# Mutational analysis of a minibinder for a JmjC domain

The target is the JmjC domain of Jumonji C domain-containing protein 5 from Drosophila melanogaster.

Target sequence: EYLAQHELFAQIPALKEDISIPDYCTISNEDTPGAVDIKAWLGPAGTVSPMHYDPKHNLLCQVFGSKRIILAAPADTDNLYPHDSEFLANTARIDAAQLDPETYPLVAKVKFYQLLLQPGDCLYMPPKWWHYVRSEAPSFSVSFWWE

Starting binder sequence: MARRFSVTMPDGYIKFDIVIDEKDRLKIRIKRGDEIVLLIRKEDDKYVLYMIRKDKSDEYAEVTIVIDGNSAEVYDKDGNIVDAKIEFSQ

A model of the two together, with the target as the first chain:
Amino acid sequence: EYLAQHELFAQIPALKEDISIPDYCTISNEDTPGAVDIKAWLGPAGTVSPMHYDPKHNLLCQVFGSKRIILAAPADTDNLYPHDSEFLANTARIDAAQLDPETYPLVAKVKFYQLLLQPGDCLYMPPKWWHYVRSEAPSFSVSFWWE
Amino acid sequence: MARRFSVTMPDGYIKFDIVIDEKDRLKIRIKRGDEIVLLIRKEDDKYVLYMIRKDKSDEYAEVTIVIDGNSAEVYDKDGNIVDAKIEFSQ
Repeated sequence: EYLAQHELFAQIPALKEDISIPDYCTISNEDTPGAVDIKAWLGPAGTVSPMHYDPKHNLLCQVFGSKRIILAAPADTDNLYPHDSEFLANTARIDAAQLDPETYPLVAKVKFYQLLLQPGDCLYMPPKWWHYVRSEAPSFSVSFWWE
Repeated sequence: MARRFSVTMPDGYIKFDIVIDEKDRLKIRIKRGDEIVLLIRKEDDKYVLYMIRKDKSDEYAEVTIVIDGNSAEVYDKDGNIVDAKIEFSQ
């Protein structure tokens, strides 16, 4: 029933060449009215967001650089060993980039999907889909979240 | 002129309404879109839509839609053509 409407806009290659110095920053856009939160991600190769899910819809748009995405469906939640804390239950205890079935045997049951997000790509992830993100090069991405 | 068409997967479960406007910008609306992962990529003059969706058997499938000008083709994960319903509109 939900209709996801996205306006795909071309990422300007010249902007990608203007941002050559990597920096660890997260830019929050508190001024976004209504239901859409916008966040920019700029950082060097090797930046990692550990495997987690969001309760909101998420559109991740890659501007320059590349990101490796590892995904798992909500049906695999119990196989990802979420933290027991209510405040951290959206974060997996497993390391999606280095699976350890000896410590976490249920992880062997998980279907993982891998994507390489390239400049100009947009990835939509519905609520509760698990994702791990690693920058493979200095990268600039923009995330949009909404209910 | 804007190009408008829809793609309905063979089981009728997922339907895409697609508009490519006069500036070659893609607008897409997905019935049941909150049930799929969707990667949108532009390659040269084509749009490639990769998705992970649940089928009627409650199993996830990977499907790719390639939009090339006024045509679309749908492929499964093995590269076989999927017999999806494509309908053009004004």

All structures and binding outcomes described here are computed predictions, not measurements.

## Mutant 1

With the binder mutations p.Asp34Glu, p.Leu38Val, p.Tyr60Trp and p.Ser71Thr, predicted affinity stays about the same. Val38 keeps the main-chain hydrogen bond to target Tyr124 and adds contact with target Ile27. Trp60 rests against target Ala73 and Trp129 as tyrosine does, suggesting that either aromatic ring suits this hydrophobic patch. The starting binder remains the template, the best design so far.

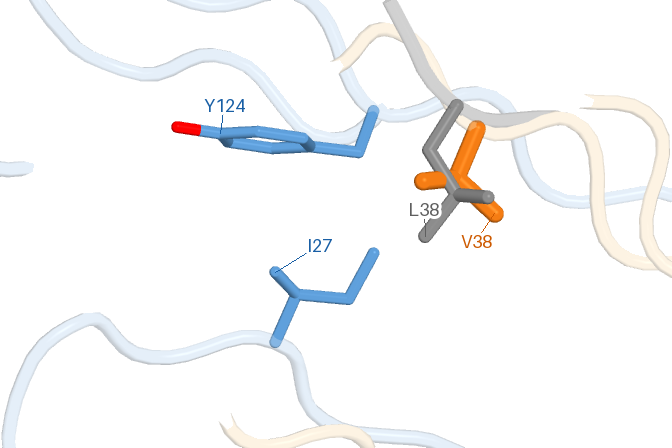
p.Leu38Val near target Ile27 and Tyr124, with the old side chain superposed in gray, the new one orange and target residues blue. Dashes in these pictures mark polar contacts in a single prediction; some don't hold up in repeat predictions, and the text doesn't count them.

## Mutant 2

Combining p.Leu38Val, p.Ile40Gln and p.Tyr50Leu makes essentially no difference to predicted complex formation. The pose shifts and binder residue 50 nearly loses target Leu115, but residues 38 and 40 still hydrogen-bond to target Tyr124 and Cys122. These bonds join backbones, which may explain why they survive new side chains.

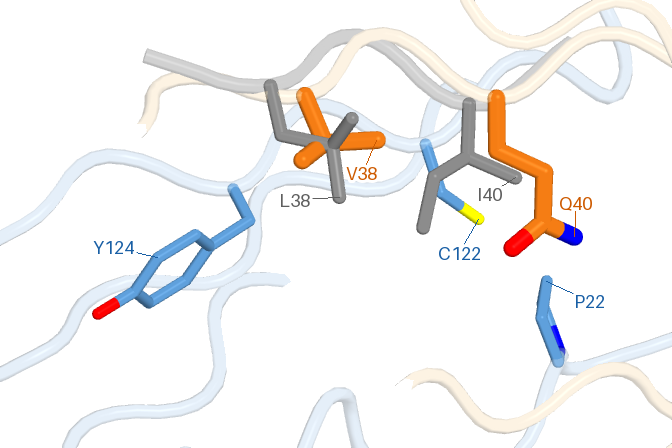
p.Ile40Gln and p.Leu38Val with target Pro22, Cys122 and Tyr124.

## Mutant 3

The mutant carrying p.Ile28Leu, p.Gly33Pro, p.Tyr47Trp and p.Asp58Gly is expected to bind slightly more avidly than the template. In a binder loop, Gly33 only grazes target Tyr124, whereas Pro33 lies against target Ile27 and Tyr124 and hydrogen-bonds to the latter through its backbone. Proline may help by stiffening the loop and adding nonpolar surface, although its effect is not isolated. All four mutations enter the template.

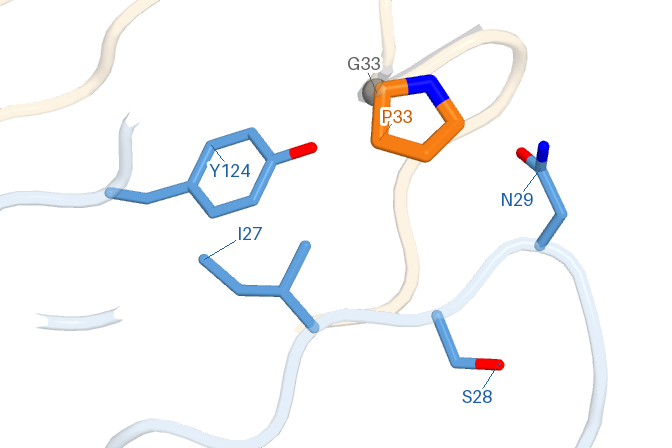
p.Gly33Pro with target Ile27, Ser28, Asn29 and Tyr124.

## Mutant 4

The pair p.Lys23Asn and p.Arg29Lys is predicted to preserve affinity. On binder strand 3, Lys29 trades arginine's hydrogen bond to the target Asn29 backbone for contact with target Glu30. Being positive, it retains the salt bridge to target Asp31. Binder residue 23 has no lasting target contact, and the template is unchanged.

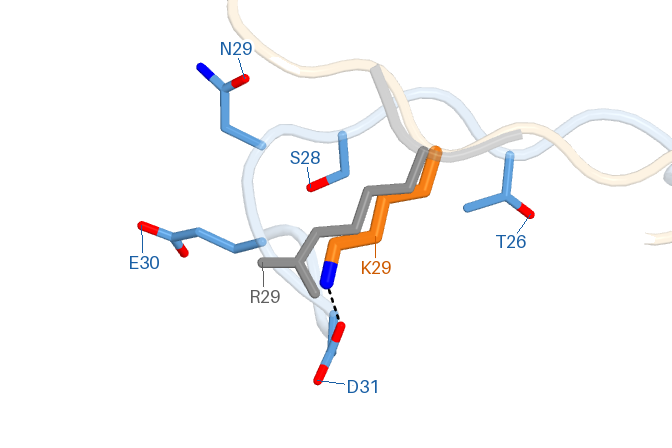
p.Arg29Lys with target Asn29, Glu30 and Asp31.

## Mutant 5

With p.Leu38Val, p.Trp47Ile and p.Tyr60Ser, the modelled protein looks like a worse binder than the template. Tyr60, on binder strand 6, covers target Ala73 and Trp129, whereas small, polar serine merely brushes target Tyr113. Losing the ring is a plausible cause, since Val38 is tolerated elsewhere, but an indirect effect of Ile47 cannot be excluded.

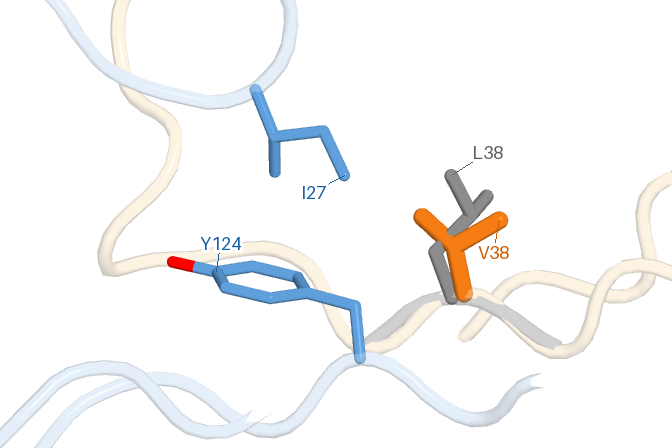
p.Leu38Val with target Ile27 and Tyr124.

## Mutant 6

The binder with p.Leu26Gln, p.Asp34Val, p.Arg41Gln and p.Tyr60Met is a far weaker predicted hit than the template. On strand 4, Gln41 hydrogen-bonds to target Asp121 but lacks arginine's salt bridge there and its bond to the target Leu116 backbone. Met60 keeps target Trp129 but loses Ala73. These losses probably outweigh new contacts from Gln26 to target Tyr24 and from Val34 to target Ile27 and Ser28.

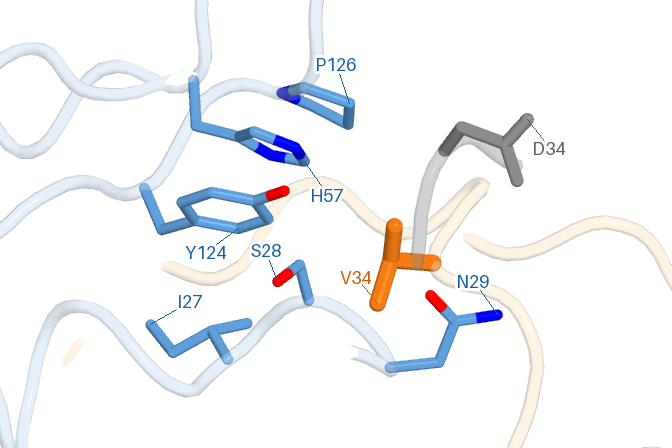
p.Asp34Val with target Ile27, Ser28, Tyr124 and Pro126.

## Mutant 7

Predicted affinity goes down with p.Val37Met and p.Trp47Met. Val37, on binder strand 4, touches target Trp129, and the longer methionine also reaches target Leu71 and Leu123. However, binder Pro33 loses target Tyr124, and binder Tyr60 loses target Trp129. The extra bulk may disturb the fit, or removing Trp47, which has no stable target contact, may affect the binder's fold.

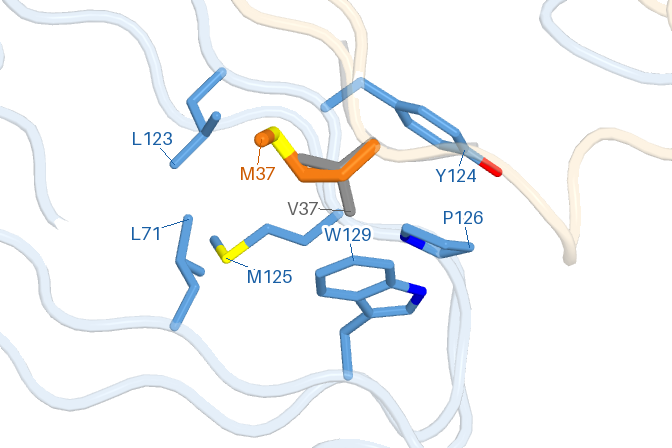
p.Val37Met with target Leu71, Leu123 and Trp129.

## Mutant 8

Together, p.Val37Met and p.Leu39Ser bring a large loss in predicted complex formation. Met37 again gains hydrophobic neighbors, but Ser39 gives up leucine's packing against target Asp121. Binder Arg41 also loses its salt bridge to that aspartate and its hydrogen bond to target Leu116. The comparison with mutant 7 suggests that Leu39 helps seat this part of strand 4.

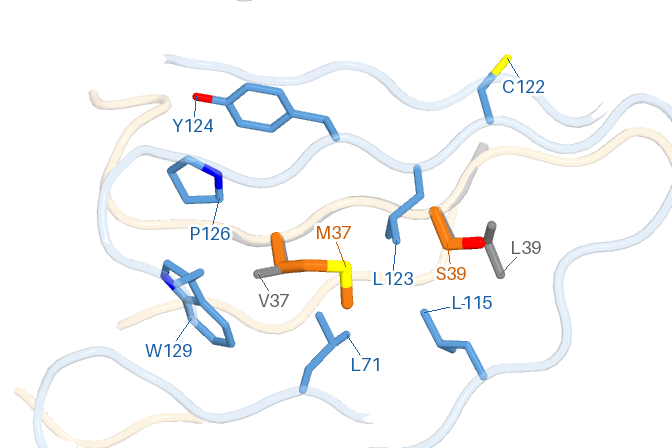
p.Val37Met and p.Leu39Ser with target Leu71, Leu115, Leu123 and Trp129.

## Mutant 9

The mutant with p.Lys31Gln and p.Leu38Trp is expected to bind less avidly than the template. Binder residue 31 remains marginal to the interface. Trp38 keeps the backbone bond to target Tyr124 and now leans on that residue, while binder Pro33 stops packing there. The large indole may compete with the loop for space.

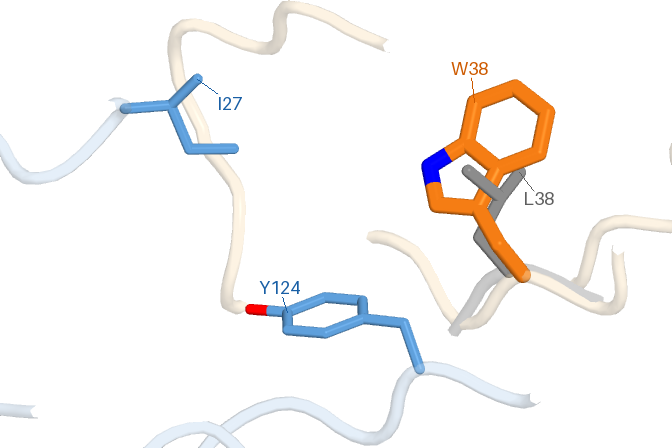
p.Leu38Trp with target Ile27 and Tyr124.

## Mutant 10

The combination of p.Ile30Arg and p.Ile52Tyr is predicted to lower affinity. Arg30 still contacts target Ile27, but brings a charge to a nonpolar partner. On binder strand 5, Tyr52 retains target Tyr113 and adds Trp129. Either charge or bulk could be costly, and the contacts do not settle which.

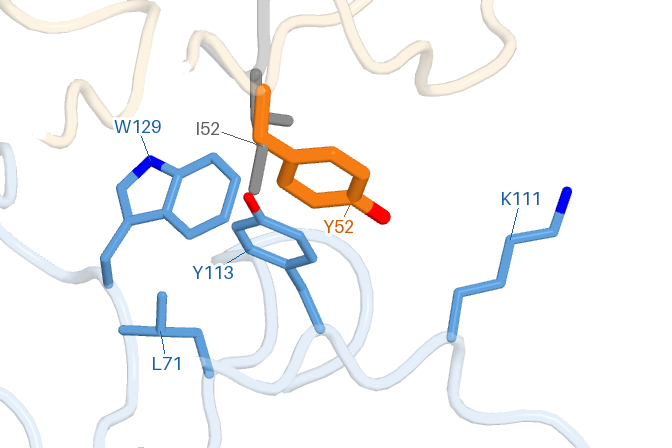
p.Ile52Tyr with target Leu71, Lys111, Tyr113 and Trp129.

## Mutant 11

With p.Ile36Ala, p.Leu38Val and p.Glu62Leu, the modelled binder looks neither better nor worse than the template. Val38 adds packing against target Tyr124, while residue 36 stays peripheral. Leu62 meets target Tyr113 as glutamate does, so that contact apparently needs no charge. The template stands.

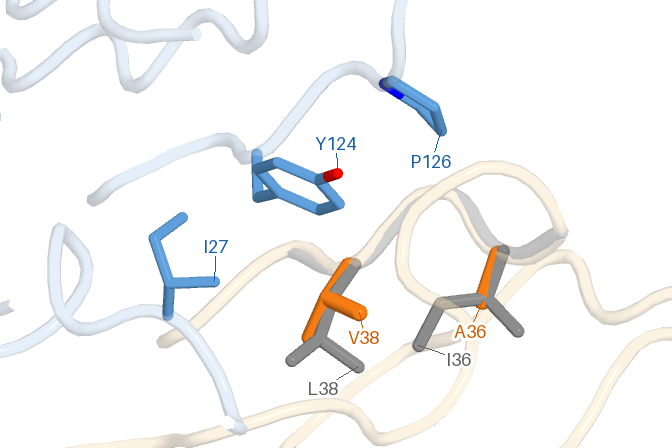
p.Leu38Val and p.Ile36Ala with target Ile27, Tyr124 and Pro126.

## Mutant 12

The binder with p.Arg25Asn, p.Lys31Ser and p.Ile36Ala is a stronger predicted hit than the template. None of these positions more than grazes the target, before or after. Elsewhere, binder Val37 gains target Pro126, and binder Pro33 loses its packing against target Tyr124. The contacts offer no clear explanation for the improvement. All three mutations are carried forward.

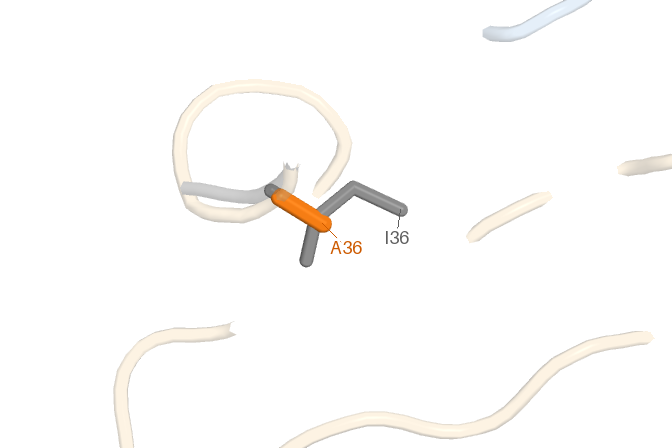
p.Ile36Ala, with no target residue near enough to be drawn.

## Mutant 13

Predicted affinity stays about the same with p.Ile30Val, p.Asp34Glu, p.Tyr50His and p.Tyr60Trp. Val30 preserves the nonpolar contact with target Ile27, and Trp60 the aromatic contact with target Ala73 and Trp129. Glu34 stays at the fringe, and residue 50 has no persistent partner in either form. The mutations are not retained.

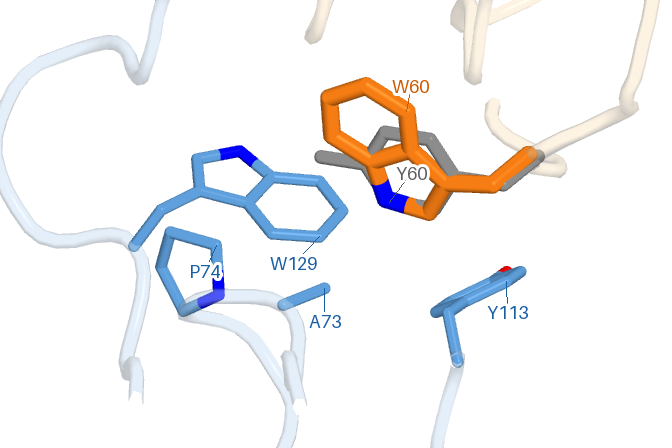
p.Tyr60Trp with target Ala73, Pro74, Tyr113 and Trp129.

## Mutant 14

Pairing p.Asp34Glu with p.Leu38Val gives a gain in predicted complex formation. Glu34, like aspartate, only skims the target. Val38 keeps leucine's backbone bond to target Tyr124 and also packs against it, as binder Ile30 now does, while binder Leu39 gains target Leu123.

Valine's branched side chain favors strand geometry and may help the two strands fit. Yet both mutations occur in mutant 1 without benefit, so their value appears to depend on the surrounding sequence. Both join the template.

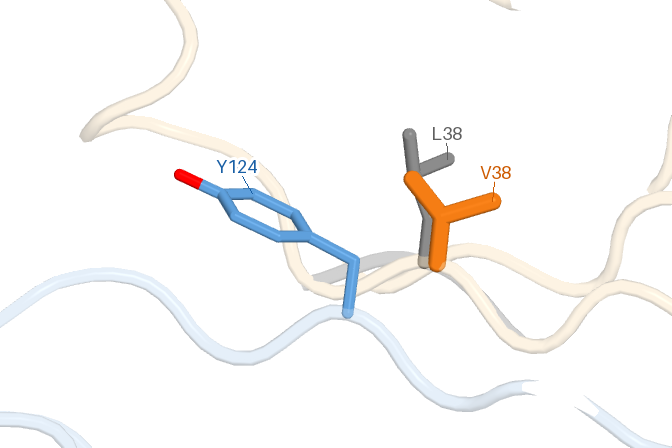
p.Leu38Val with target Tyr124.

## Mutant 15

The mutant carrying p.Arg29Ala, p.Ile30Thr and p.Val37Ser is expected to bind about as well as the template. Ser37 loses target Pro126 but keeps Trp129 and hydrogen-bonds to the target Tyr124 backbone. Thr30 switches its packing from target Tyr124 to Ile27, and residues 29 and 30 form main-chain bonds with target Thr26 and Asn29. New hydrogen bonds may offset the lost packing. The template is kept.

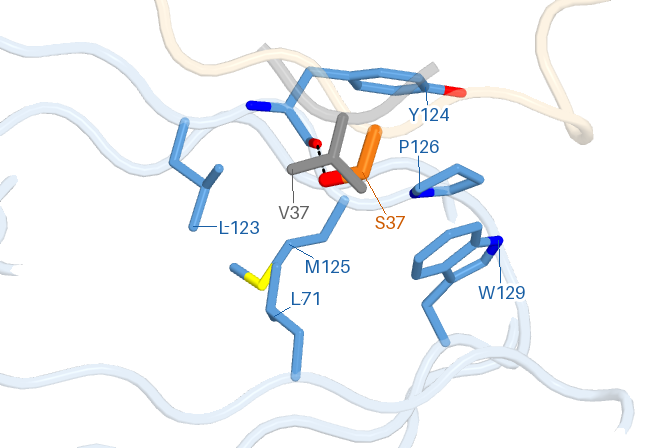
p.Val37Ser with target Tyr124, Pro126 and Trp129.

## Mutant 16

The pair p.Glu35Leu and p.Tyr60Trp is computed to be affinity-preserving. Binder loop residue 35 has no stable target contact either way. Although the pose shifts, Trp60 holds target Ala73 and Trp129 as tyrosine does, again suggesting that the rings are interchangeable. Neither mutation is adopted.

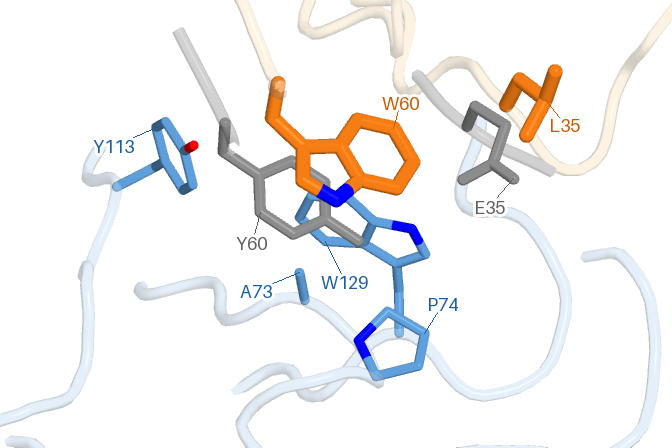
p.Tyr60Trp and p.Glu35Leu with target Ala73, Pro74, Tyr113 and Trp129.

## The final design and the target's preferences

Mutant 14 is the best design overall and is predicted to bind far better than the start. It carries p.Arg25Asn, p.Ile28Leu, p.Lys31Ser, p.Gly33Pro, p.Asp34Glu, p.Ile36Ala, p.Leu38Val, p.Tyr47Trp and p.Asp58Gly, and its interface is modelled with confidence.

Final binder sequence: MARRFSVTMPDGYIKFDIVIDEKDNLKLRISRPEEAVVLIRKEDDKWVLYMIRKDKSGEYAEVTIVIDGNSAEVYDKDGNIVDAKIEFSQ

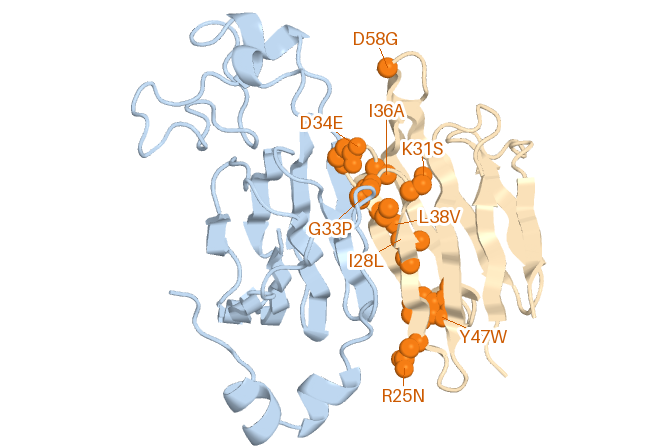
The final complex, with the target pale blue, the binder pale orange and side chains that differ from the start as orange spheres.

The predictions favor a binder whose strand 4 pairs with target Tyr124 and Cys122 through the backbones of residues 38 and 40. Along this strand they favor compact side chains at 37 and 38, leucine at 39 against target Asp121 and Leu123, and arginine at 41 to complement the charge of that aspartate.

Around this core, they favor an aromatic ring at binder position 60 for target Ala73 and Trp129, isoleucine at 52 for target Tyr113 and Trp129, and proline at 33 beside target His57 and Tyr124. Binder positions 40, 50 and 62 appear more tolerant.

The changes to avoid are serine at 39, glutamine at 41, nonaromatic residues at 60, bulkier residues at 37, 38 or 52, arginine at 30 and replacement of Trp47. Each accompanies weaker predicted binding, but always alongside other mutations, so its individual cost remains an inference.